# Editing a minibinder against a Pontibacter acetyltransferase

The target was an acetyltransferase (GNAT) domain-containing protein from Pontibacter, and the sequence used may represent one domain of it. Its binding site combined helix, strand and loop residues, with nonpolar side chains lying among charged ones.

Target sequence: MSITIRKIAPAYAGALASLSQQFGYNVSAEEMEQRIGQVLARKEHCGFVAIKADQIVGWIHGFHTFRLESEPFVEIGGLVVDQNFRRQGIGQQLVHKVNEWAADQSVGRLRVRCHTARTDTHVFYQKTGFTESKEQKVFDMPVTLQ

Starting minibinder, 69 residues: MILYISKYGIVRDENGNKLPQSEISPYYVYSAKRAERKLPGTIEVEVSKDKPGETIIDAHDKAYEILKQ

In the starting model, the binder's loop residue Tyr8 lay against the helical part of the site. Binder helix 1 met the target's stretch from Ala53 to Ile56, while helix 2 reached both that stretch and the target loop around Ala11 and Tyr12. All structures and outcomes described here were computed, and none rests on a measurement of binding.

## Step 1: Y64R

Y64R, in helix 2, left predicted binding about the same, and the starting design remained the running best. The binder's Tyr64 had rested against target Pro10 and Ala11 and hydrogen-bonded to Glu33. Arginine preserved the packing and formed a salt bridge with Glu33. Both side chains combine a nonpolar surface with a polar tip, which may explain their equivalence.

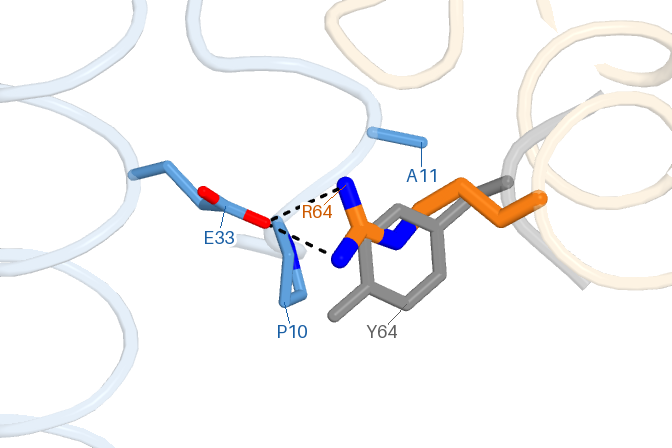
Y64R beside target Pro10, Ala11 and Glu33, with the old side chain gray, the new one orange and target residues blue. In every panel, a dashed line is a polar contact in that particular model; only those that persist from model to model count as bonds in the text.

## Step 2: Y8N/I57Y

The Y8N/I57Y variant was predicted to bind far worse and was discarded. Binder Tyr8 had lain against target Ala13, Ala29, Glu30 and Glu33, with a hydrogen bond between its backbone and that of Gly14. Binder Ile57, in helix 2, had nestled among target Tyr12, Ile51, Asp54, Gln55 and Ile56. The variant could not be placed reliably. Asparagine offers less packing surface and tyrosine needs more room than isoleucine, so either edit could have been responsible.

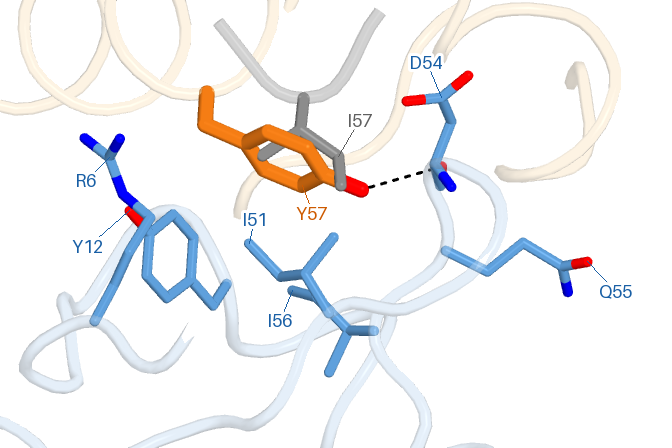
I57Y among target Arg6, Tyr12, Ile51, Asp54, Gln55 and Ile56.

## Step 3: R37P

With R37P the modelled interaction got weaker, and the edit was dropped. Arg37, in a binder loop, had made no lasting contact with the target, yet the variant's binding position was uncertain. Contacts did not explain this, although proline restricts the backbone and might have disturbed the binder's shape.

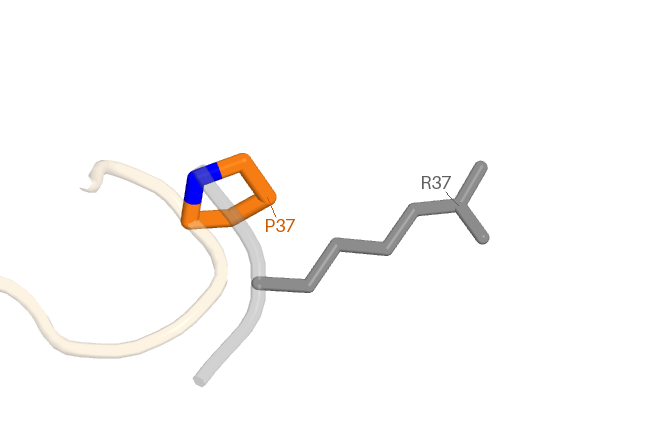
R37P, with no target residue near enough to be drawn.

## Step 4: I57F

I57F made the modelled interaction much weaker, so isoleucine stayed. The binder's Ile57 had fitted between target Tyr12, Ile51 and the stretch from Asp54 to Ile56, whereas phenylalanine gave no dependable arrangement. Since both residues are hydrophobic, the result suggested that shape mattered, and that this space accommodated a compact, branched side chain more readily than a ring.

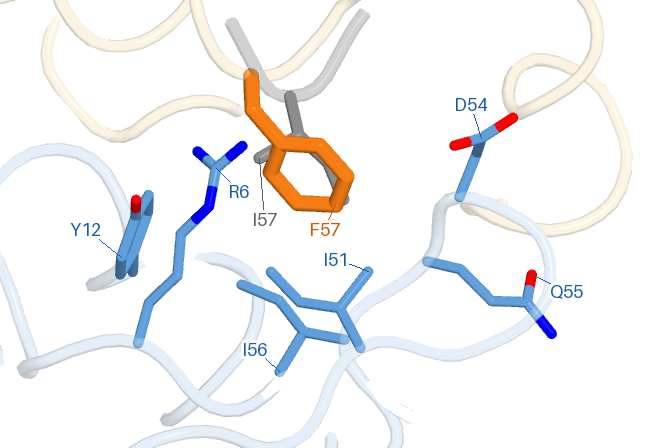
I57F with target Arg6, Tyr12, Ile51, Asp54, Gln55 and Ile56.

## Step 5: D58L

The design carrying D58L, in helix 2, was predicted to bind worse and was set aside. Binder Asp58 had formed a salt bridge with target Arg6, which leucine only grazed. Backbone hydrogen bonds appeared from binder Ile56 and Ile57 to target Asp54, but apparently did not make up for the lost charge pair.

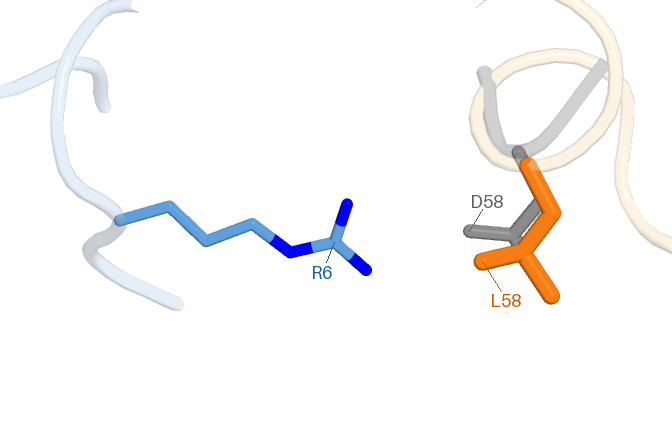
D58L opposite target Arg6.

## Step 6: Q21R

Predicted binding fell sharply with Q21R, in helix 1, and the edit was rejected. Binder Gln21 had lain along target Gln55 and Ile56 and hydrogen-bonded to the backbone of the latter. With arginine, no trustworthy pose emerged. A bond to the backbone demands a particular reach and angle, which the longer, charged side chain may have been unable to supply.

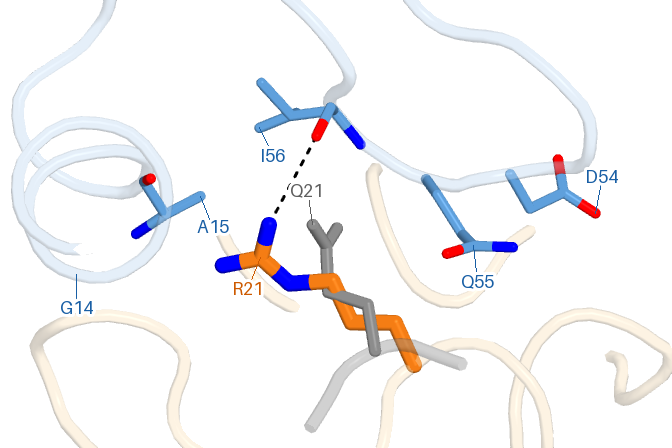
Q21R near target Gly14, Ala15, Asp54, Gln55 and Ile56.

## Step 7: S25A/D61L

With S25A/D61L the modelled interaction got stronger, and this design became the running best. In binder helix 1, Ser25 had hydrogen-bonded to the backbone of target Ala53, whereas alanine sat against Asp54 and Gln55. In helix 2, binder Asp61 had only brushed target Ala9, Ala11 and Tyr12, whereas leucine settled against Tyr12.

Close packing may have outweighed the lost hydrogen bond, and leucine plausibly suited the largely nonpolar target loop better than a carboxylate did. Because the edits came together, neither could be credited alone.

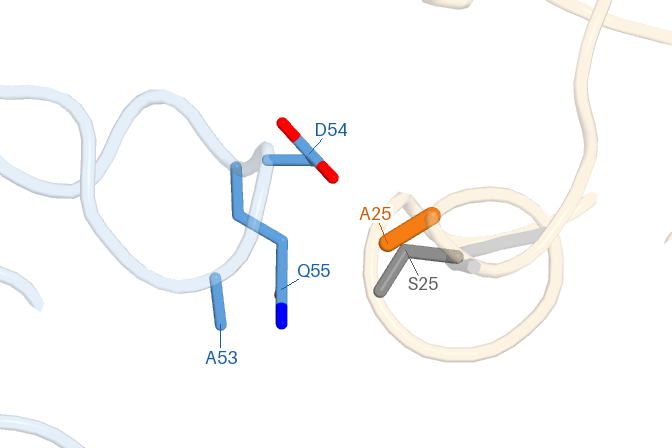
S25A beside target Ala53, Asp54 and Gln55.

## Step 8: I66E

Adding I66E, in helix 2, weakened the modelled interaction, and the running best remained S25A/D61L. Neither side chain made steady contact with the target, but other contacts changed. Binder Tyr8 gained a hydrogen bond to target Glu33 and lost its packing against Ala13, while binder His60 gained packing against target Ala11 and a bond to its backbone. Binder Ile57 and Leu61 both lost their packing with target Tyr12, an indirect change that may account for the decline.

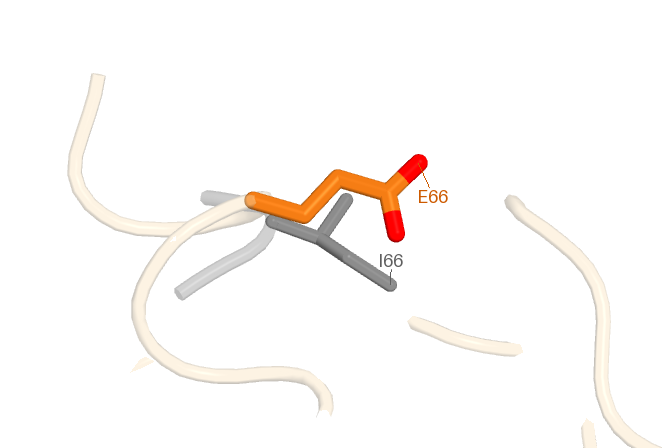
I66E, with no target residue within drawing range.

## Step 9: A25N/L61W

A25N/L61W was predicted to bind much worse, and neither edit was kept. Binder Ala25 had fitted against target Asp54 and Gln55, and binder Leu61 against target Tyr12, but the variant had no reliable placement. Both replacements were larger, so crowding was a plausible cause at either position or at both.

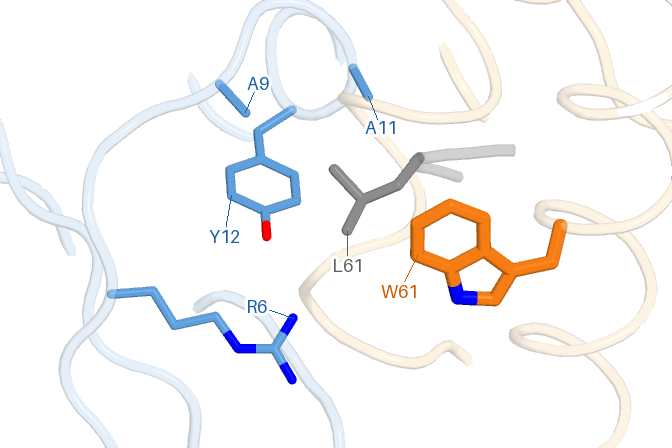
L61W near target Arg6, Ala9, Ala11 and Tyr12, with the variant laid onto the earlier design's pose.

## Step 10: S22Y

S22Y, in helix 1, greatly weakened the modelled interaction and was discarded. Binder Ser22 had made a backbone hydrogen bond to target Gln55. Tyrosine instead lay against Asp54 and Gln55, and the binder shifted. Its Gly53 formed a backbone hydrogen bond with target Asp54, and its Glu54 met target Thr4 and paired with Arg6. However, binder Tyr8 lost its contacts with target Ala13, Gly14 and Ala29. The ring seemed to have found room at the expense of the helical part of the site.

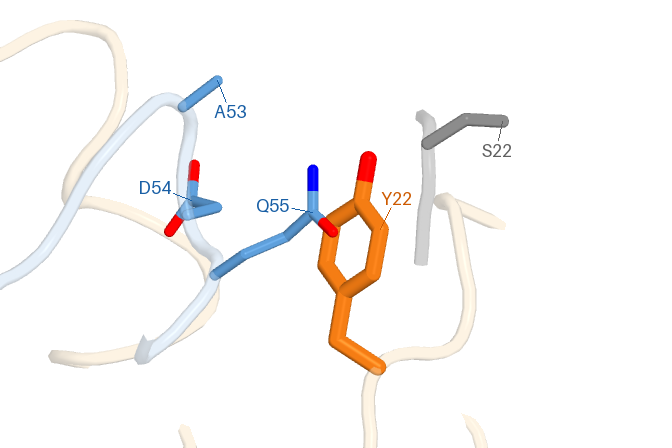
S22Y beside target Ala53, Asp54 and Gln55, with the old binder laid onto the new pose.

## Step 11: P26T

The P26T variant was predicted to bind far worse, so proline was retained. Neither residue at this binder loop position touched the target consistently, leaving the result unexplained by contacts. Proline's rigidity may have helped to position the adjacent helix 1.

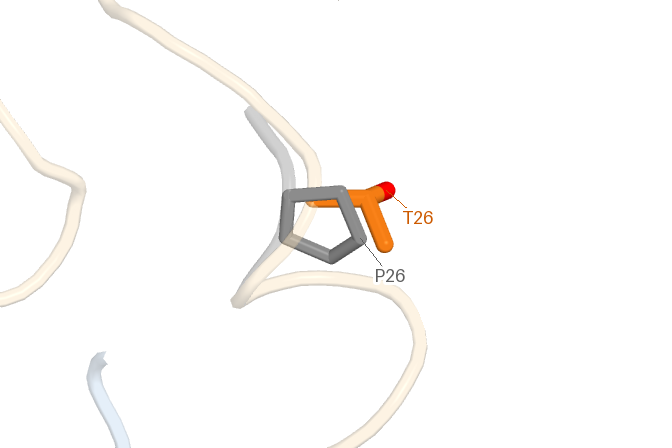
P26T, with no target residue close enough to appear.

## Step 12: H60M

H60M, in helix 2, strengthened the modelled interaction and joined S25A/D61L in the running best. Binder His60 had by then been only in light contact with target Ala11, and methionine lightly touched both Ala11 and Tyr12. Binder Ile57 also regained its packing against target Ile56. The flexible, nonpolar side chain may have helped the helix settle, since its own contacts were marginal.

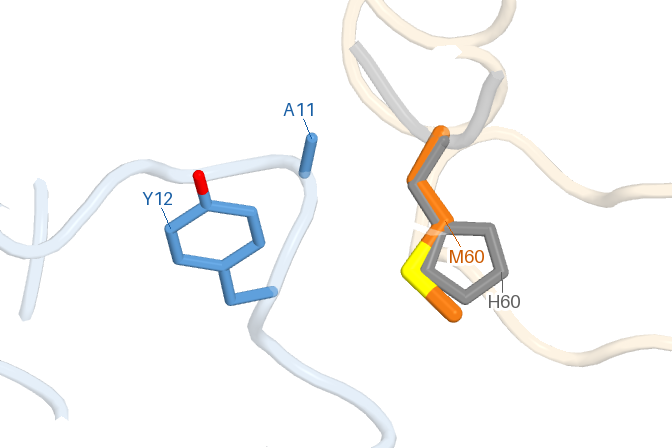
H60M next to target Ala11 and Tyr12.

## Step 13: I66E

On the design containing Met60, I66E was predicted to bind better and was carried forward. Binder position 66 again had no steady contact with the target, so contacts offered no explanation. The losses at target Tyr12 seen in step 8 did not recur. The two parent designs differed only at position 60, showing that an edit's predicted effect could reverse with its background.

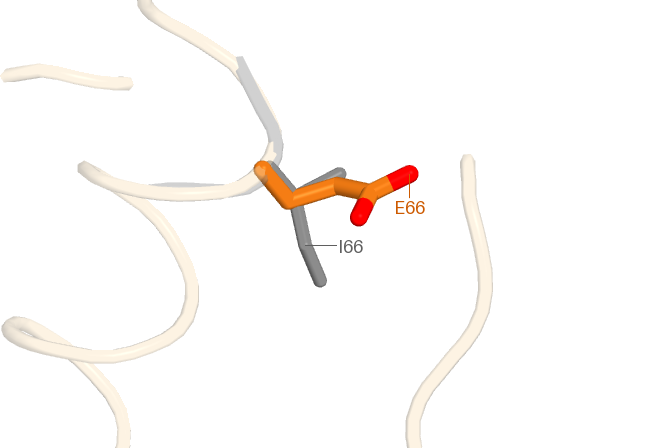
I66E, with no target residue near enough to show.

## Step 14: A25T

The modelled interaction got weaker with A25T, and alanine stayed. Threonine still lay against target Asp54 and Gln55, but binder Ser22 lost its backbone hydrogen bond to Gln55. Threonine branches close to the backbone and may have nudged helix 1 away, consistent with limited room at this position.

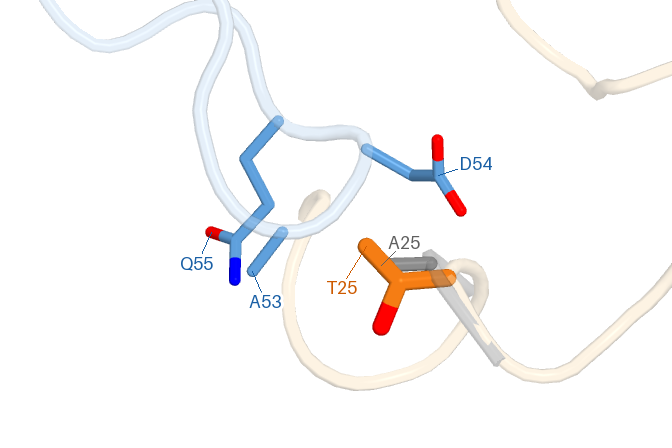
A25T alongside target Ala53, Asp54 and Gln55.

## Step 15: I10R/Q21I

Together, I10R/Q21I made predicted binding far worse, and both edits were dropped. Binder Ile10, in strand 2, had only skimmed target Gly14 and Ala29, while binder Gln21 had contacted target Gln55 and bonded to the backbone of Ile56. The variant's pose was unresolved. An isoleucine side chain cannot make that bond, but arginine also added bulk and charge, so the cause could not be isolated.

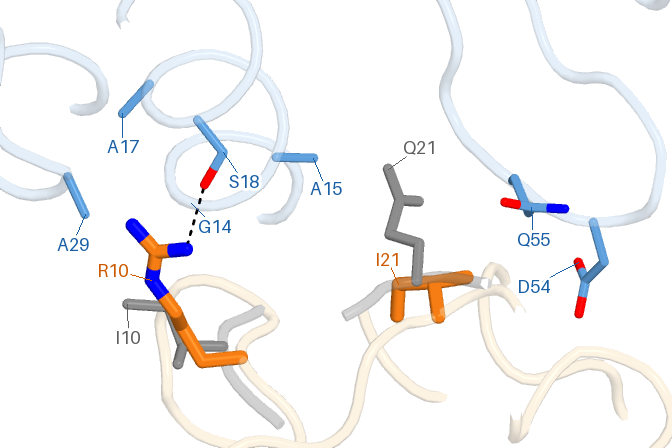
Q21I and I10R with target Gly14, Ala15, Ala17, Ser18, Ala29, Asp54 and Gln55.

## Step 16: L61Q

L61Q made no appreciable difference to predicted binding, and the running best kept leucine. Glutamine preserved the packing against target Tyr12 and added a hydrogen bond to it. The cost of removing water from the amide may have offset that bond. Contact with the tyrosine apparently did not require a purely hydrophobic residue.

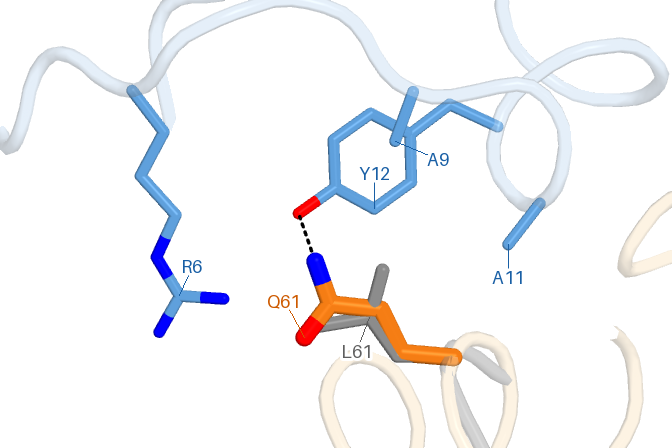
L61Q near target Arg6, Ala9, Ala11 and Tyr12.

## Step 17: T55S

After T55S the modelled interaction was essentially unchanged, and the edit was not adopted. Threonine and serine at this binder loop position each made only glancing contact with target Asp54, suggesting that threonine's extra methyl group contributed little.

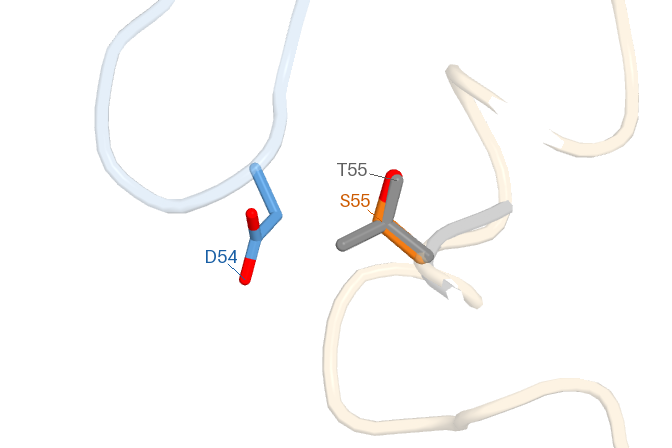
T55S beside target Asp54.

## The final design

The best design overall carried S25A/H60M/D61L/I66E. It was predicted to bind far better than the starting minibinder, and its interface was modelled with confidence.

Final sequence: MILYISKYGIVRDENGNKLPQSEIAPYYVYSAKRAERKLPGTIEVEVSKDKPGETIIDAMLKAYEELKQ

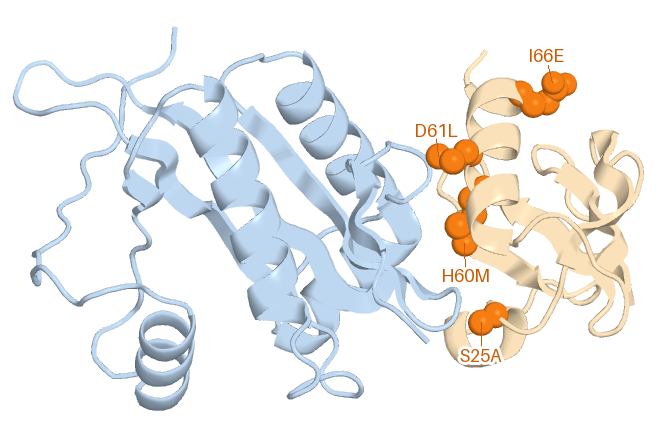
The whole final complex, with the target pale blue, the binder pale orange and the side chains changed by S25A/H60M/D61L/I66E as orange spheres.

## What the target wants from a binder

The predictions favored a branched aliphatic residue at binder position 57, set among target Tyr12, Ile51 and Ile56, with an acidic neighbor at 58 facing target Arg6. Along the target's Asp54 to Ile56 stretch, they favored glutamine at binder position 21 for its bond to the backbone, and small residues at 22 and 25. Binder Tyr8 covered the helical part of the site, although its contribution was never tested alone.

Around the target's Pro10 to Tyr12 loop, the models allowed more variety. Binder position 61 accepted leucine or glutamine, and 64 accepted tyrosine or arginine, each reaching target Glu33. Methionine was preferred to histidine at binder position 60, and glutamate at 66 helped only once that methionine was present.

The predictions argued against an aromatic ring at binder position 57, added bulk at 22 or 25, and replacement of Gln21 or Asp58. They also disfavored removing the binder's Pro26 or introducing proline at 37, even though neither position made steady contact with the target.